# Side-chain replacements in a minibinder against inorganic diphosphatase

The target was inorganic diphosphatase from Chitinophagaceae.

Target sequence: MQTIEVVIESPRATQAKFKFDPKSKLFKLSRLLPLGMVFPYDFGFIPGTVGEDGDPLDALVLSEFGSFTGAHLTCRVIGALKAVQGKEGKKGVRNDRYFCIPAGSITYSTIENIDQLGKEHHKQIEEFFINYNKVDGKIFSCLGTADAEKAIKMIKKGSR

Starting minibinder sequence: GKKLTAKEFEKKLEEIAKKAKGKEPATKEFLEKILSRMVENGFMSESRAKKMKEFAEKYEMSEENFVNMARSQVQIAEFERELRKQ

The two are predicted to dock like this:
Amino acid sequence: MQTIEVVIESPRATQAKFKFDPKSKLFKLSRLLPLGMVFPYDFGFIPGTVGEDGDPLDALVLSEFGSFTGAHLTCRVIGALKAVQGKEGKKGVRNDRYFCIPAGSITYSTIENIDQLGKEHHKQIEEFFINYNKVDGKIFSCLGTADAEKAIKMIKKGSR
Amino acid sequence: GKKLTAKEFEKKLEEIAKKAKGKEPATKEFLEKILSRMVENGFMSESRAKKMKEFAEKYEMSEENFVNMARSQVQIAEFERELRKQ
């Protein structure tokens, strides 16, 4: 199973959204999530990639601990939530969420594909991102999922 | 001794990261050395340093990756300190 590197910006269970600024090489507070909302998993990016929005591809990492902002983790890719993000009345851009598991995870060692997490789990993550984007005045539209093999190909297409 | 500012400490960590080579996991001694200095300089509690050490060991982080994570924690600690001032 192939691995990738993921850099964590906002650890699981934090209300604070941090974003890496490549110019300053600092993680800066972007915003706070609304009361009652926290990241359901570690949220970060896949270095060396570029998505349609010009930023690196986004990743969610199912870690056994809460992680730390700035952690670099070697991860297995298990799939992606495919999505489009945009403002109402404007053409949207692809804004997929890649699901990853740290290499050497014990808790998640038998999970190889995103569908093993179950339909209710997928729905909850979709609703998280719909609401997450709505508070920024953005529409997040889910297009379905990609399995691990497809997600790896999509990451390679985004690699630079 | 004299405690370093966040900027001085982060610069020293950056120098260490540039010297770090290889993909092998950082030794326990390396992790403890960096984390004890972070605690001594007031950038994290002993409890948080223990958790960060356990995290780095669990995921077998290299010296370079660990030091860069530590740089981020110093920056965040300084940011949080500024917020508490108002």

All structures described here were predicted, and all changes in binding were computed from them rather than measured.

## K58N and Y59F

Replacing K58 with asparagine and Y59 with phenylalanine in binder helix 3 was computed to be unfavorable. K58 had formed a salt bridge with target E64 and rested on F65, while Y59 had hydrogen-bonded to the E64 backbone and touched target L73 and P102. Lost polar bonding may have contributed, but the variant could not be placed reliably.

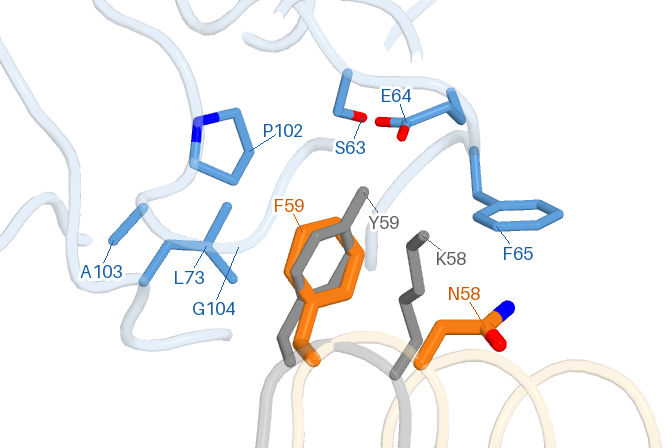
Binder replacements K58N and Y59F, with old side chains in gray, new ones in orange, and target residues including E64, F65, L73 and P102 in blue. Dashes in these pictures mark polar contacts in a single prediction; only those that persist from model to model count as bonds in the text.

## R48Y and S72Y

Computed binding went down sharply with R48Y in helix 3 and S72Y in helix 4. Originally, R48 lay against target F68 and S72 against target F27. No dependable complex emerged; a tyrosine may have been too large for the serine's space, although either replacement could have been responsible.

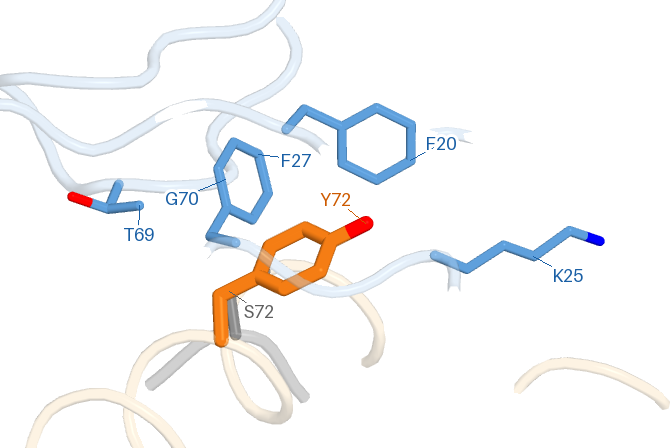
Binder S72Y with target F20, K25, F27, T69 and G70.

## K51S and M52A

The helix 3 pair K51S and M52A was computed to be unfavorable. K51 had only grazed target F68, whereas M52 had packed against it. Shortening the methionine plausibly removed nonpolar cover from that ring, though the new contacts were uncertain.

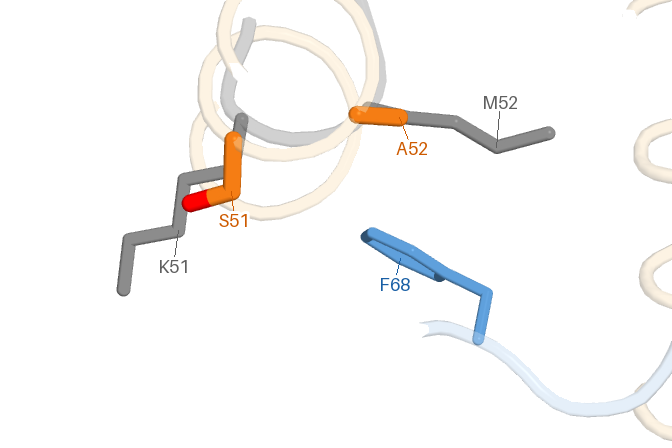
Binder K51S and M52A beside target F68.

## E54W and M69V

With E54W in helix 3 and M69V in helix 4, computed binding went down. E54 had scarcely reached target F65, but M69 had stretched across target F68, G70 and A71. A short, branched valine may have lacked that reach, an inference with no reliable structure to check it against.

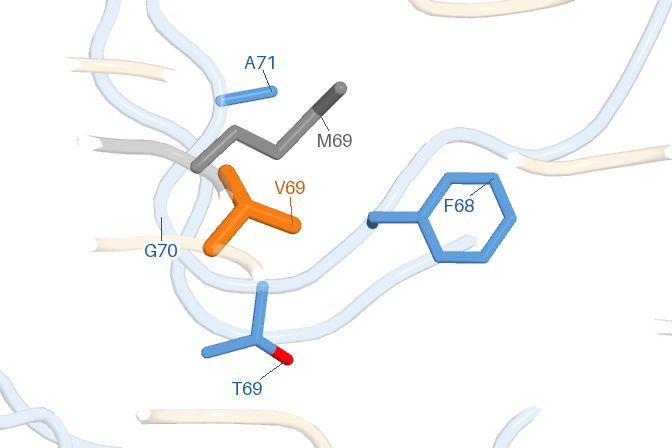
Binder M69V with target F68, T69, G70 and A71.

## R48E and F55L

Combining R48E and F55L in helix 3 was computed to be strongly unfavorable. Both original residues had touched target F68, and F55 had also met target F65, S67, A71 and L73. The variant reversed a charge and removed an aromatic ring at once, and its uncertain placement left the two effects unresolved.

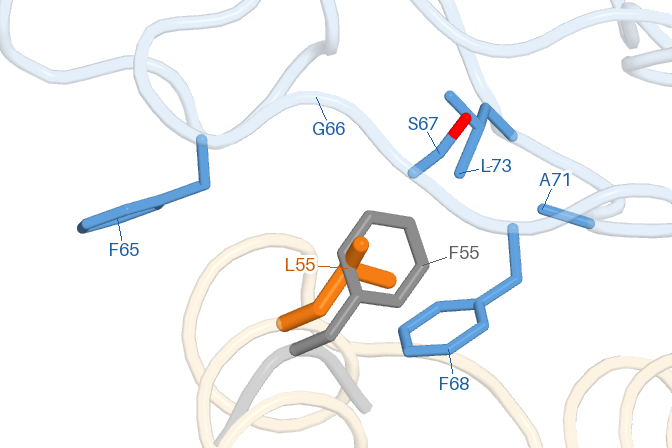
Binder F55L among target F65, S67, F68, A71 and L73.

## F55E and K58I

Computed binding went down steeply when helix 3 carried F55E and K58I. No trustworthy arrangement was predicted. Isoleucine could not preserve the salt bridge to target E64, and glutamate would have brought a charge into the largely nonpolar patch around target F68, A71 and L73, where shedding its water would probably be costly.

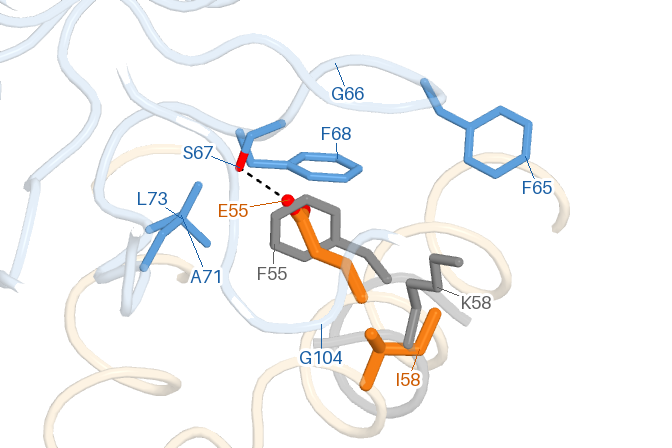
Binder F55E and K58I with target F65, F68, A71, L73 and G104.

## E54K and K58I

Pairing E54K with K58I left computed binding essentially unchanged. Binder position 54 still only brushed target F65. I58 kept the contact with F65 but lost the salt bridge to target E64, while binder Y59 gained a hydrogen bond to E64. The salt bridge therefore seemed dispensable, which pointed to F55E as the main liability in the preceding variant. The starting design remained the running best.

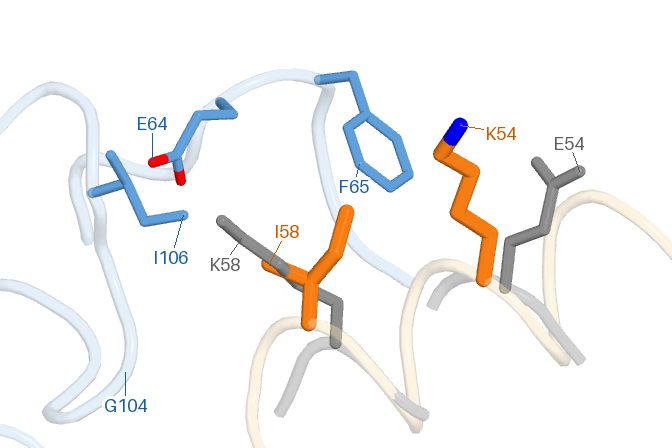
Binder E54K and K58I near target E64, F65, G104 and I106.

## K58F and M69E

The variant bearing K58F and M69E was computed to be very unfavorable. Its contacts could not be established. Since binder position 58 had tolerated a nonpolar residue, the likelier cause was the carboxylate at 69, where methionine had covered the uncharged surface of target F68, G70 and A71.

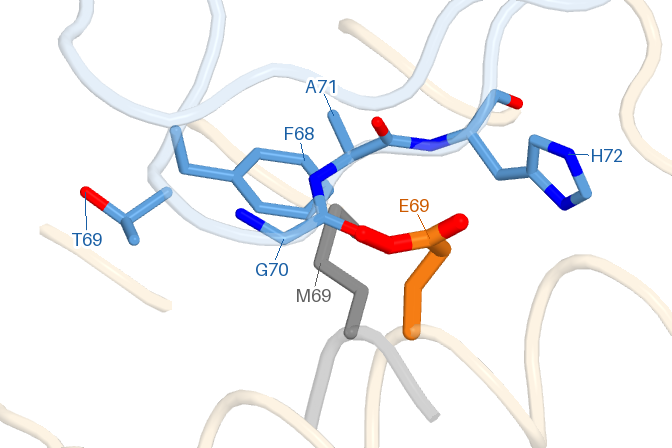
Binder M69E beside target residues F68 through H72.

## F55Q and S72N

F55Q and S72N together sent computed binding far down. Glutamine removed the ring that had lain among target F65, F68 and L73, and asparagine put a larger polar group where serine had met target F27. Both amides may have matched these nonpolar surfaces poorly, but no well-defined complex was available to show it.

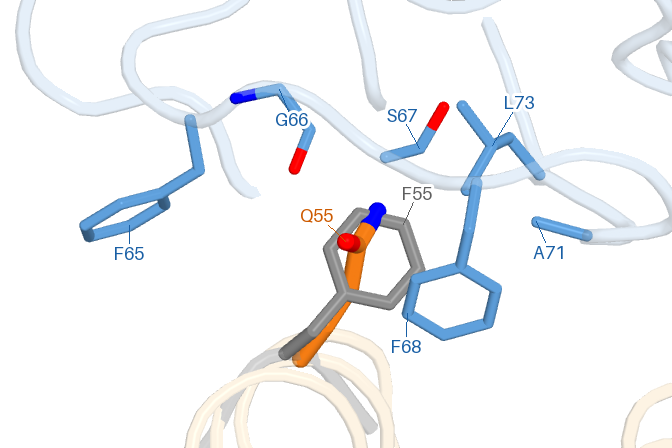
Binder F55Q with target F65, S67, F68, A71 and L73.

## I76V and F79Q

With I76V and F79Q in helix 4, computed binding went up greatly. V76 retained the isoleucine's contact with target T69 and added target F18. Whereas F79 had simply leaned on target L29, Q79 hydrogen-bonded to the backbone of target F27 and L29 and lay against K28. Binder Q75 also gained a bond to the F27 backbone.

A glutamine amide can both donate and accept hydrogen bonds, which probably suited the available backbone groups of this target strand. Neither replacement was tested alone, and both entered the running best.

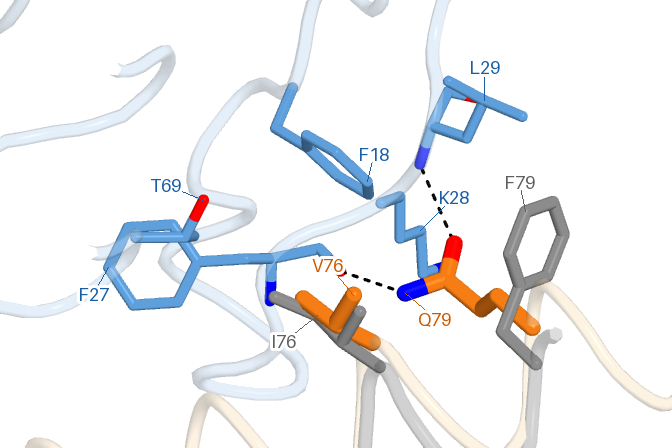
Binder I76V and F79Q with target F18, F27, K28, L29 and T69.

## M52T and Q73R

Adding M52T in helix 3 and Q73R in helix 4 to the new running best was computed to be highly unfavorable. Both original side chains had pressed on target F68, and Q73 had hydrogen-bonded to the backbone of target T69. Threonine may have been too short, or arginine ill-shaped for that bond; the binder's position was too uncertain to tell.

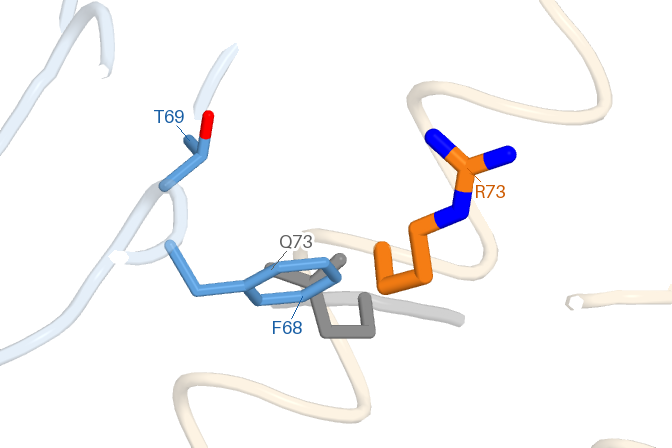
Binder Q73R beside target F68 and T69.

## K58H and E80L

K58H in helix 3 and E80L in helix 4 were jointly computed to be favorable. Histidine exchanged the salt bridge with target E64 for contact with target F65 and a hydrogen bond to the G104 backbone. E80 had lacked a steady partner, whereas L80 reached target F18, plausibly extending the nonpolar patch begun by binder V76. Either could have supplied the gain, and both were carried forward.

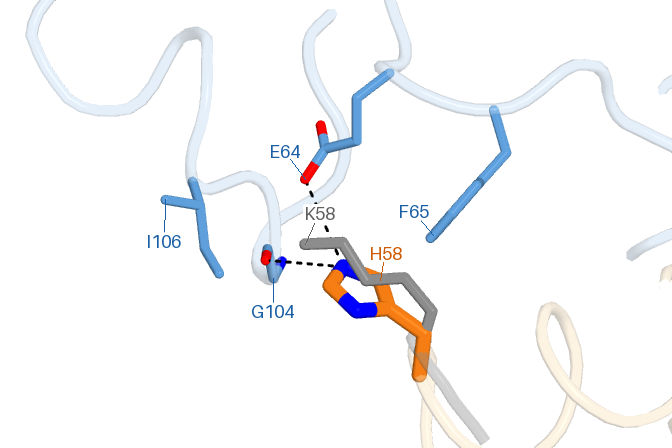
Binder K58H with target E64, F65, G104 and I106.

## N65Y and Q73I

Computed binding went down markedly with the helix 4 replacements N65Y and Q73I. Binder Y65 met target H72 more fully than asparagine had, and binder F55 gained target G66. However, I73 kept the contact with target F68 without the hydrogen bond to the T69 backbone, and binder L83 lost target L32. Alongside the Q73R variant, this suggested that the glutamine's bond mattered, although neither variant isolated it.

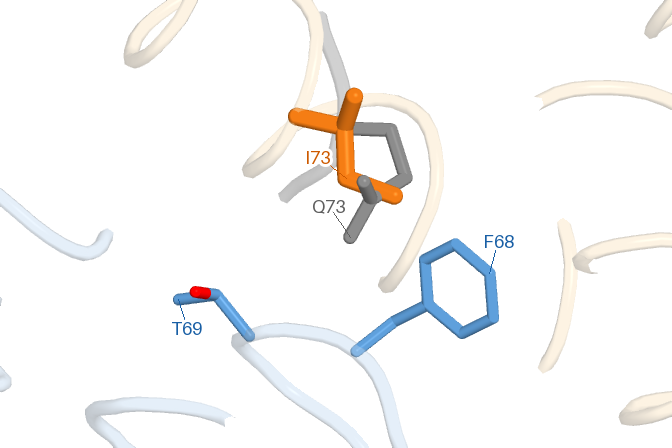
Binder Q73I beside target F68 and T69.

## F55L and Y59Q

The helix 3 combination F55L and Y59Q was computed to be roughly neutral. L55 held on to target S67, F68 and L73 but lost A71. Q59 kept target L73, traded P102 for T74, and hydrogen-bonded to the backbone of target T74 and A103, while binder H58 parted from target F65.

The new bonds may have offset the lost packing. Leucine was thus tolerable at 55 in this setting, raising the possibility that R48E had driven the earlier loss with F55L. The pair was not retained.

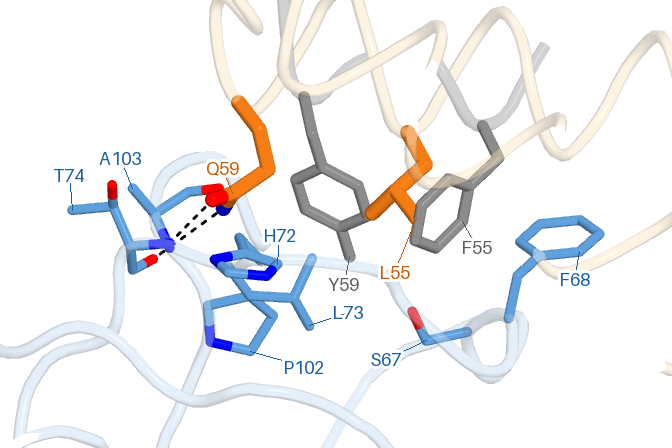
Binder F55L and Y59Q with target S67, F68, L73, T74, P102 and A103.

## K33I and S72V

After K33I in helix 2 and S72V in helix 4, computed binding went up. Binder position 33 had no steady target contact before or after. V72 kept the serine's contact with target F27 and added T69 and G70; elsewhere, binder F55 gained target G66 and binder M69 lost G70. A compact nonpolar side chain probably fitted where bulky tyrosine and polar asparagine might not, though an indirect contribution from K33I remained possible. Both joined the running best.

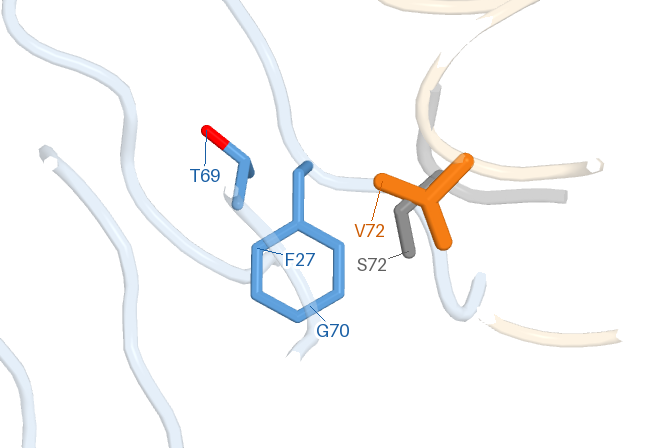
Binder S72V with target F27, T69 and G70.

## F9L and G22E

F9L in helix 1 and G22E in a binder loop made no appreciable difference to computed binding. Neither position engaged the target steadily with either residue, and the replacements were not kept.

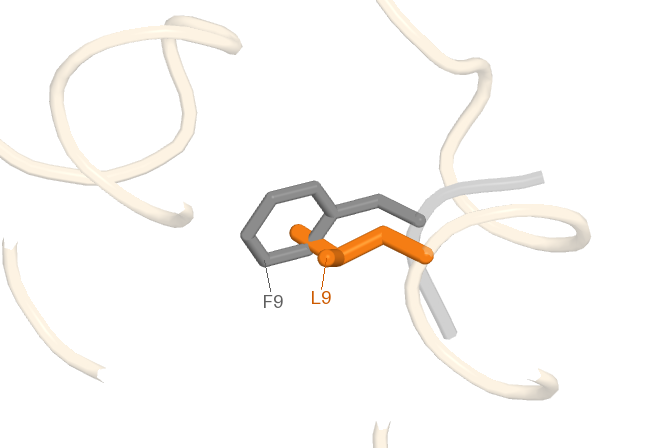
Binder F9L, with no target residue near enough to be drawn.

## The resulting design: K33I, K58H, S72V, I76V, F79Q and E80L

The best design overall carried these six replacements. Its computed binding was far above that of the start, and its interface was predicted with confidence.

Final sequence: GKKLTAKEFEKKLEEIAKKAKGKEPATKEFLEIILSRMVENGFMSESRAKKMKEFAEHYEMSEENFVNMARVQVQVAEQLRELRKQ

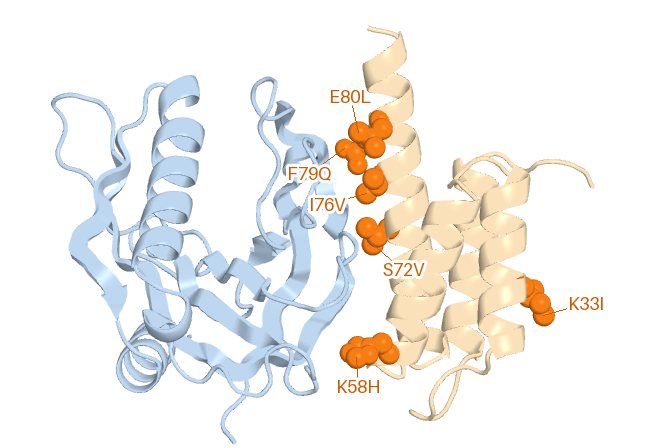
The whole final complex, with the target in pale blue, the binder in pale orange, and side chains that differ from the start as orange spheres.

The predictions favored a binder that surrounded target loop residue F68 with R48, M52, F55, M69 and Q73. Long nonpolar side chains appeared to suit binder positions 52 and 69, a large nonpolar one 55, and glutamine 73, where it bonded to the target T69 backbone. Nearby, binder H58 and Y59 covered target F65, L73 and P102, at positions that seemed more accommodating.

Along helix 4, the favored pattern was valine at 72 and 76, against target F27 and F18 respectively, with leucine at 80 on F18 and at 83 on target L29 and L32. Between them, glutamine at 79 bonded to the backbone of the target strand.

Because replacements came in pairs, the cautions remained inferences. The predictions argued against charged or polar residues at binder position 55, glutamate at 48 or 69, shorter side chains at 52 or 69, bulky or amide side chains at 72, and loss of the glutamine at 73.